Target (a flavodoxin domain-containing protein from Evtepia sp.; the sequence may be one domain of it): MKQPILVTYRSVTGFTQQYAQWIAEALGGACRPLADLSKDDMAAYGTVIFGGRFHAGSVDGLKQAKALAAACQVPRFLVFATGATPAAAQDQIAAAWAANLTPEEAARIPHFYFPGGLRYEAMPLGDKLMMKAFSAMLRRKKNKTPDEQAMAEAITASYDLSAREHIAPLVDCVTGME
Starting minibinder, the first parent: DIFFEIFERLLEELDEEDFRDFLRELYPEFRDDLDPELLPEFEEIYRSGDPEAFPEFFRRLLRRR

Folding the sequences together gives this model.
């Protein structure tokens, strides 16, 4: 028995949208921006998957997506986040989730992180100004650690760490629940 | 985002003179590009030279998109 699946997302520089599209293709679900959903739209689905960007300590759109899922009494709600953080930085990823989900939510809501990247071409001005300040500070620092030197080099250009295969744990989670 | 966390740590390492020099370098771009609603707050930080105010300013800047 196959329940309808919705993948919904809040994306700024395109990484979250790309992952949402890959997930929807793999699961045979609908793929719609969060901004396009009315208050009742999630009620048509047995499974809703929300994706947002980790940004300044928050997952963009997560609070709204949780509220809609609760109001529509969605039976299965899962979340993913994207960001510029490499997948190997597991402690940072875990801390970011702990700042966004209560312990009860984290135990109940499956959550996944998929690395995206930096896309200067698509950044809002505020994000660009922050990156300019960060770059200037790194340039001025005389005794950089190896991590700081690597970061100073990495942020000189856009990069993309996204890959379709990263979605497999989420897809397996959804299909294994059936 | 790790960039903001690293940025905050680096700010804590700057003494007052280095922080004022950093702000001086940054000021022309921020004056020209910053949303006018945020510019008064940035100007106050620039004049005061208080590094403690800078992280909260950036949190507001990043949330506005």
């Amino acid at each position: 028995m196959k329940q309808p699946i919705l993948v919904t997302y809040r994306s700024v520089t395109g990484f979250t949208q790309q992952y949402a599209q890959w997930i929807a293709e793999a699961l045979g679900g609908a793929c719609r921006p969060l901004a396009d959903l009315s208050k009742d739209d999630m009620a048509a689905y047995g499974t809703v998957i929300f994706g947002g960007r980790f940004h300044a300590g928050s997952v963009d759109g997560l609070k709204q997506a949780k509220a809609l899922a609760a109001a529509c009494q969605v039976p299965r709600f899962l979340v993913f986040a994207t960001g510029a953080t490499p997948a190997a930085a597991q402690d940072q990823i875990a801390a970011a989730w702990a700042a966004n989900l209560t312990p009860e939510e984290a135990a109940r809501i499956p959550h996944f992180y998929f690395p995206g990247g930096l896309r200067y071409e698509a950044m809002p001005l505020g994000d660009k100004l922050m990156m300019k300040a960060f770059s200037a500070m790194l340039r001025r620092k005389k005794n950089k650690t190896p991590d700081e030197q690597a970061m100073a080099e990495a942020i000189t250009a856009s990069y993309d760490l996204s890959a379709r295969e990263h979605i497999a744990p989420l897809v397996d989670c959804v299909t294994g629940m059936e | 985002d790790i960039f903001f966390e690293i940025f905050e740590r680096l700010l804590e390492e700057l003494d007052e003179e280095d922080f004022r020099d950093f702000l001086r370098e940054l000021y022309p771009e921020f004056r020209d590009d910053l949303d006018p609603e945020l510019l008064p707050e940035f100007e106050e930080i620039y004049r005061s030279g208080d590094p403690e105010a800078f992280p909260e300013f950036f949190r507001r800047l990043l949330r506005r998109r």

The structures and the outcomes described here were all computed; no laboratory measurement of affinity supports them, so they should be read as predictions.

Round 1: F22Y/L61P

Two substitutions were made. Phe22, in the binder's helix 2, packed against target Ala133, Ala136, Met137 and Arg140. Leu61, in helix 4, packed against target Gly126.

Predicted binding was greatly reduced, and the parent was kept. Neither new residue could be placed reliably in the model. Proline tends to disrupt helices, so L61P is a plausible cause, though the pair was not separated.

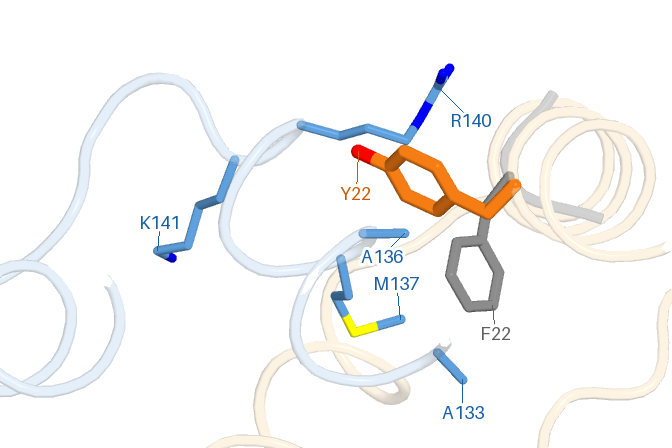
Close-up of F22Y, with the old side chain in gray, the new one in orange and target residues including Ala133, Met137 and Arg140 in blue. Dashes in these pictures mark polar contacts in a single prediction; the description keeps to bonds found in a majority of the models.

Round 2: D21N/L61Y

Asp21, in helix 2, made only slight contact with target Arg140. Leu61 again started from its packing against target Gly126. Here they became asparagine and tyrosine.

The change was predicted to destabilize the complex severely, so the parent stayed. The model gave no dependable position for either side chain. Tyrosine is much bulkier than leucine and may not have fitted beside Gly126; losing the charge of Asp21 could also have mattered.

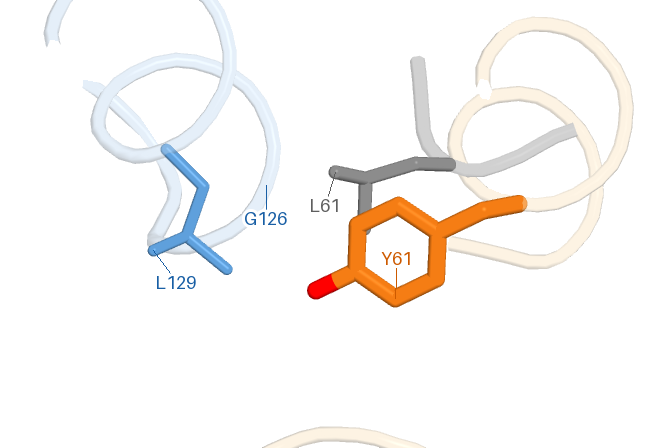
Close-up of L61Y, with target Gly126 and Leu129.

Round 3: F4M/L34Y

Phe4, in helix 1, packed on target Met130. Leu34, in the loop after helix 2, packed on target Leu129. The substitutions put methionine at 4 and tyrosine at 34.

Computed binding went down sharply, and the parent was retained. Neither replacement had a trustworthy pose. One possible reason is the loss of the aromatic ring at position 4, but L34Y changed at the same time.

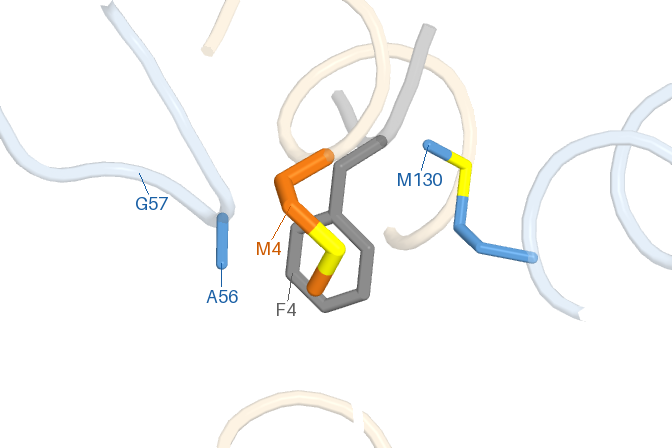
Close-up of F4M, with target Ala56, Gly57 and Met130.

Round 4: I2V/E13Q

Ile2, at the start of helix 1, packed against target Thr85 and Gln92. Glu13, near that helix's other end, formed a salt bridge with target Lys141. Valine and glutamine replaced them.

Predicted binding was unchanged, and the parent was not replaced. Val2 kept Thr85 but lost Gln92, as its smaller size would suggest. Gln13, without a charge, could no longer form the salt bridge and only grazed Lys141. Neither loss carried a visible cost in this pair.

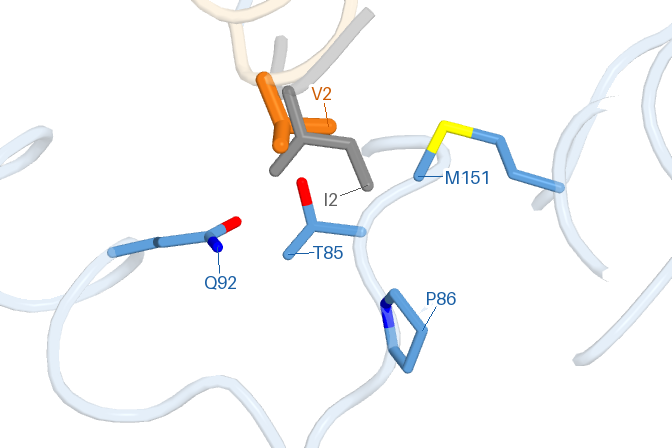
Close-up of I2V, with target Thr85, Pro86, Gln92 and Met151.

Round 5: I6L/F7L

Both residues sit in helix 1. Ile6 packed on target Phe134 and Met151, while Phe7 packed on target Ala133, Phe134 and Met137. Each became leucine.

The prediction showed no real difference, so the parent remained. Both leucines held the same target residues as their predecessors. The likely reason is that one greasy side chain stood in for another.

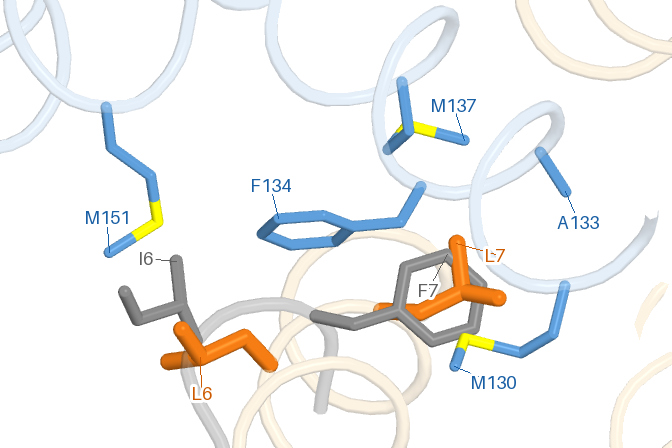
Close-up of I6L and F7L, with target residues including Ala133, Phe134, Met137 and Met151.

Round 6: L61R/L62H

These helix 4 neighbors were changed together. Leu61 packed on target Gly126. Leu62 packed on target Ala56, Asp127 and Met130, and its backbone hydrogen-bonded to target His55.

The pair was expected to reduce affinity, and the parent was kept. Arg61 found no lasting contact with the target. His62 hydrogen-bonded to and packed on His55, but lost its packing on Ala56, Asp127 and Met130. Polar or charged side chains probably suited this greasy patch less well than leucine.

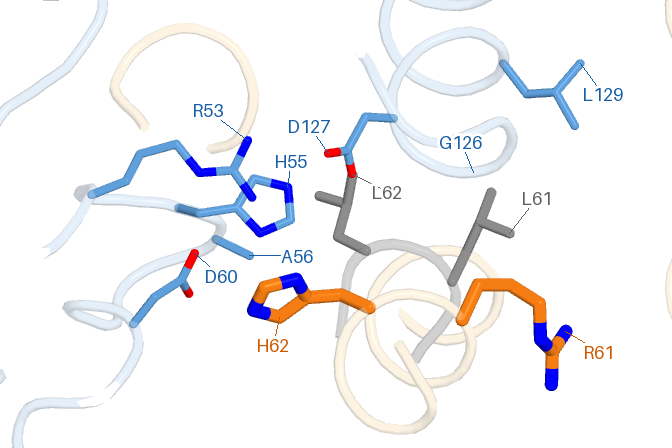
Close-up of L61R and L62H, with target residues including His55, Ala56, Gly126 and Asp127.

Round 7: I2Y/F22Y

Ile2 packed on target Thr85 and Gln92, and Phe22 on target Ala133, Ala136, Met137 and Arg140. Both became tyrosine.

Predicted binding was improved, and the double mutant became the new parent. Tyr2 reached target Pro86 and Met151 in addition to Thr85 and Gln92. The side chain of Tyr22 hydrogen-bonded to the backbone of Ala133 and still packed on Ala136, Met137 and Arg140. Tyrosine's combination of an aromatic ring and a polar hydroxyl may explain the gain, though the two changes cannot be ranked. F22Y had also been present in round 1, so it was evidently not harmful in every setting.

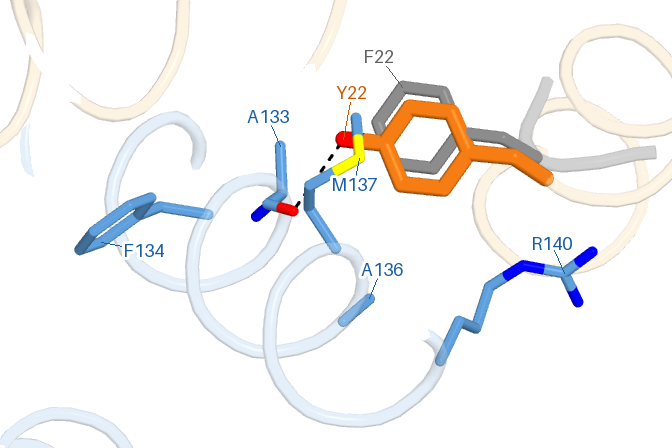
Close-up of F22Y, with target residues including Ala133, Ala136, Met137 and Arg140.

Round 8: F4M/L10V

Phe4 packed on target Met130. Leu10, farther along helix 1, packed on target Met137, Leu138 and Lys141. Methionine and valine took their places.

Computed binding dropped by a large margin, leaving the parent in place. The model could not position either new side chain with confidence. Valine is shorter than leucine and may have filled its site poorly, while F4M had now appeared in two strongly unfavorable pairs.

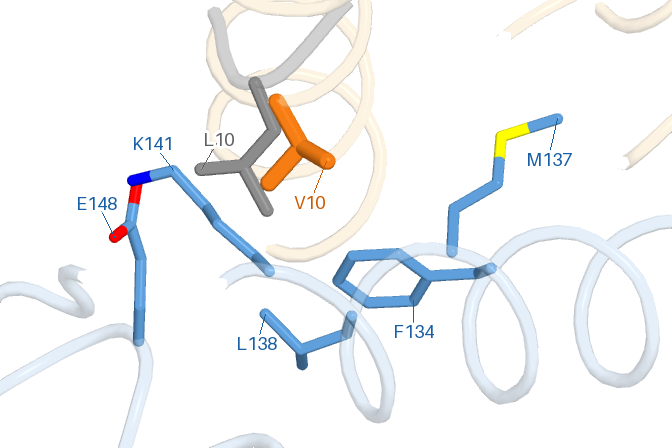
Close-up of L10V, with target residues including Met137, Leu138 and Lys141.

Round 9: Y2V/L26M

Tyr2 packed on target Thr85, Pro86, Gln92 and Met151. Leu26, in helix 2, packed on target Ala133. They were changed to valine and methionine.

The complex was predicted to be strongly destabilized, and the parent stood. No reliable placement emerged for either residue. Val2 gave up the aromatic ring and much of the size of Tyr2, a plausible cost, but L26M may have contributed.

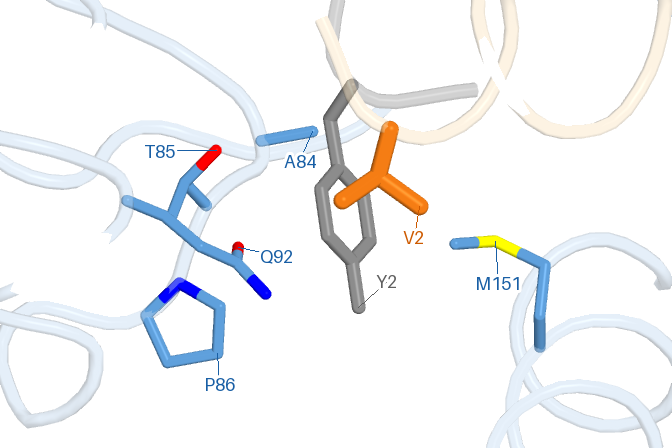
Close-up of Y2V, with target residues including Thr85, Pro86, Gln92 and Met151.

Round 10: I6N/L62M

Ile6 packed on target Phe134 and Met151, and Leu62 on target Asp127 and Met130. Asparagine and methionine replaced them.

This pair was expected to enhance affinity, and it was carried forward as the parent. Asn6 and Met62 kept the direct contacts of the residues they replaced. Elsewhere, Phe7 gained target Met130 and Leu10 gained target Phe134, but Glu25 lost a salt bridge with target Arg139. These mixed shifts do not clearly explain the gain.

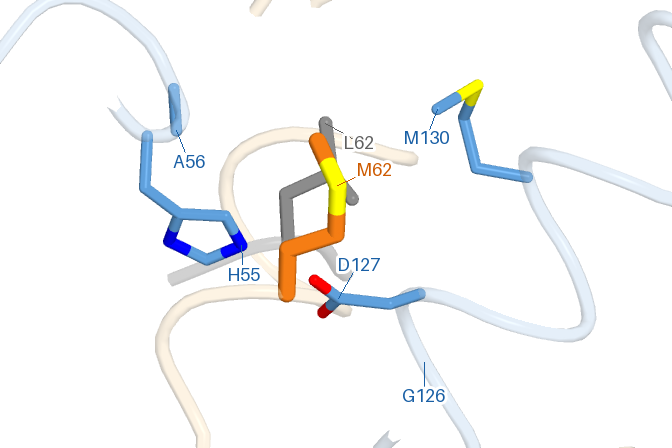
Close-up of L62M, with target residues including His55, Asp127 and Met130.

Round 11: F3Y/R65S

Phe3, in helix 1, packed on target Ala84, Leu118, Met131, Phe134, Met151 and Ile155. Arg65, at the chain's end, made only marginal contact with target Pro124 and Leu125. The new residues were tyrosine and serine.

Predicted binding rose, and the variant became the parent. Tyr3 retained all of Phe3's packing and added a hydrogen bond to target Tyr159. That bond is a likely contributor, since Ser65 still had only marginal contacts, now with Pro124 and Gly126.

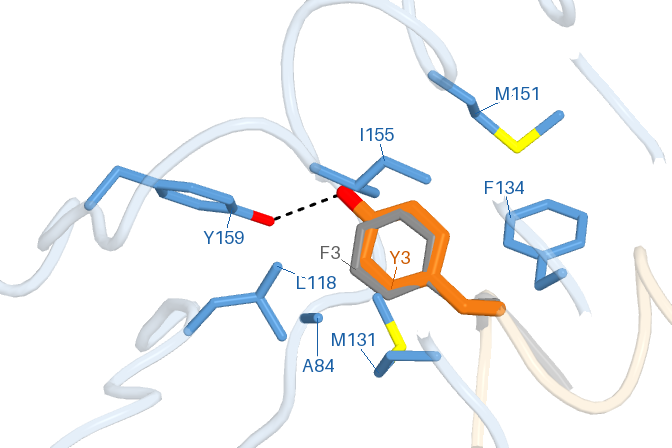
Close-up of F3Y, with target residues including Phe134, Met151, Ile155 and Tyr159.

Round 12: D15S/F58M

Asp15, in the loop after helix 1, had no lasting target contact. Phe58, in helix 4, packed on target Leu129, Met130 and Ala133. Serine and methionine were introduced.

The model saw no meaningful change, so the parent was kept. Ser15 remained without a steady contact. Met58 kept Leu129 and Met130 but lost Ala133. Methionine is also hydrophobic, which may be why the swap was tolerated.

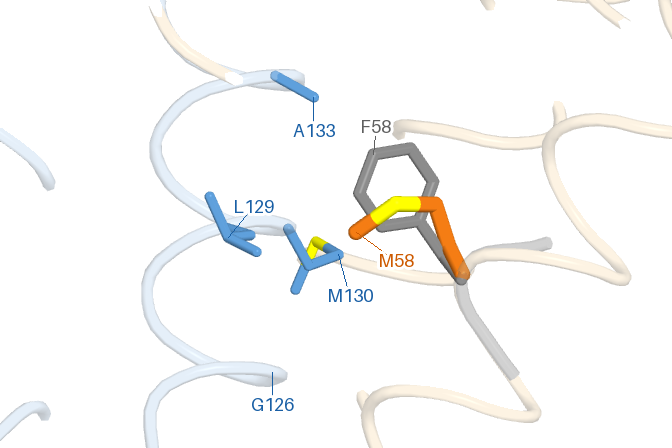
Close-up of F58M, with target Gly126, Leu129, Met130 and Ala133.

Round 13: F4Y/L10M

Phe4 packed on target Met130, and Leu10 on target Phe134, Met137, Leu138 and Lys141. They became tyrosine and methionine.

Affinity was predicted to fall, and the parent was retained. Tyr4 kept Met130. Met10 lost Phe134 but gained target Glu148 while holding the rest. The contacts give no clear reason for the decline.

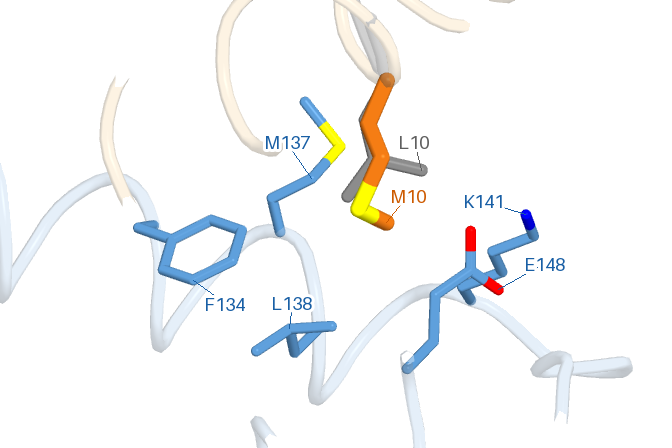
Close-up of L10M, with target residues including Phe134, Met137, Lys141 and Glu148.

Round 14: L11V/F58M

Leu11, in helix 1, packed on target Met137. Phe58 packed on target Leu129, Met130 and Ala133. Valine and methionine were substituted.

The complex was predicted to be stabilized, and this variant became the parent. Val11 kept Met137, and Met58 again kept Leu129 and Met130. Glu25 and Glu29 gained salt bridges with target Arg139 and Lys132, which may have helped. F58M had made no difference beside D15S, so L11V or the particular combination may matter.

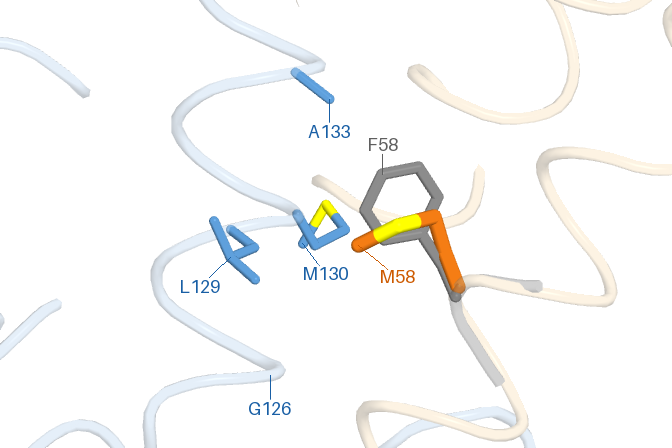
Close-up of F58M beside target Leu129, Met130 and Ala133, from the variant that also carries L11V.

Round 15: F7W/D33Y

Phe7 packed on target Met130, Ala133 and Phe134. Asp33, at the end of helix 2, packed on target Leu129 and formed a salt bridge with target Lys132. Tryptophan and tyrosine replaced them.

Predicted binding held level, and the parent remained. Trp7 kept Ala133 and Phe134 but not Met130. Tyr33, having no negative charge, lost the salt bridge and packed on Leu125 instead. The changes in contact brought no net benefit.

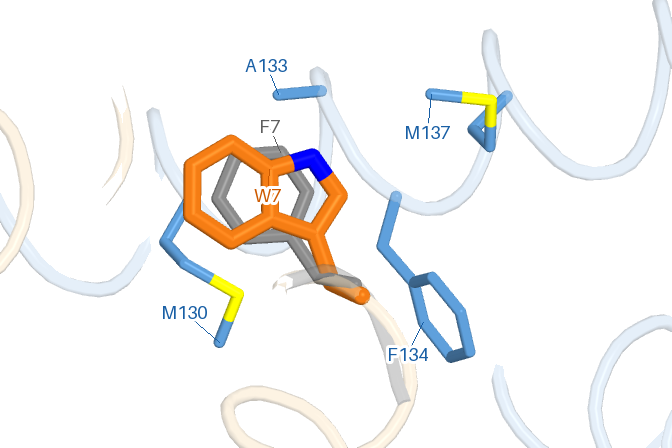
Close-up of F7W, with target Met130, Ala133, Phe134 and Met137.

Round 16: F4Y/L10M

The pair from round 13 was tried on the newer parent. Phe4 packed on target Met130, and Leu10 on target Met137 and Lys141.

This time predicted affinity was essentially the same, and the parent was not replaced. Tyr4 kept Met130, while Met10 kept its contacts and added Leu138. The new background, with Val11 and Met58, apparently made the pair easier to accept, though the contacts do not show why.

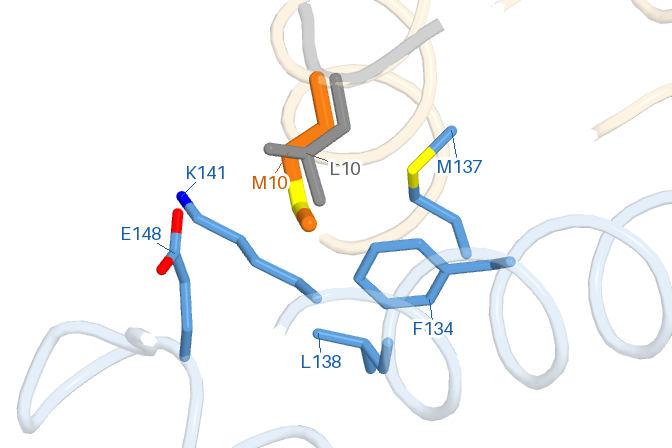
Close-up of L10M, with target residues including Met137, Leu138 and Lys141.

The final design

The overall best was the round 14 variant, predicted to bind far better than the starting design. It carries I2Y, F3Y, I6N, L11V, F22Y, F58M, L62M and R65S.

Final sequence: DYYFENFERLVEELDEEDFRDYLRELYPEFRDDLDPELLPEFEEIYRSGDPEAFPEFMRRLMRRS

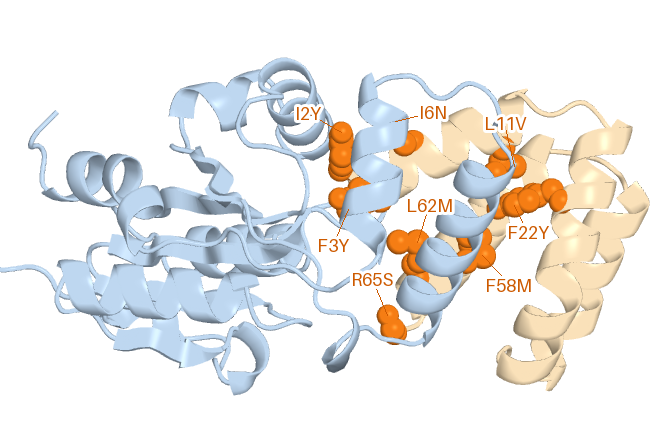
The whole final complex, with the target in pale blue, the binder in pale orange and the side chains that differ from the start as orange spheres.

What this target wants from a binder

The predictions favor a largely hydrophobic helix 1 with a few well-placed polar groups. Tyrosine looks good at positions 2 and 3, where it packs broadly and, at 3, adds a hydrogen bond. Position 4 seems to want an aromatic ring: both pairs with methionine there fared very badly, while tyrosine's result depended on the background. Position 7 accepted leucine or tryptophan without gain. Leucine remains the safer choice at 10, and valine served at 11. Asparagine at 6 came with an improvement, but its own share is unknown.

On helix 2, Tyr22 both packs and hydrogen-bonds, and Leu26 covers target Ala133. Glu25, Glu29 and Asp33 face the target's basic Arg139, Arg140 and Lys132, so acidic residues make chemical sense there, although losing Asp33's charge cost nothing visible in its pair.

On helix 4, the predictions favor methionine at 58 and 62 and leucine at 61. Proline, tyrosine and arginine at 61 all appeared in unfavorable pairs, as did histidine at 62. None was tested alone, so these are cautions rather than settled rules.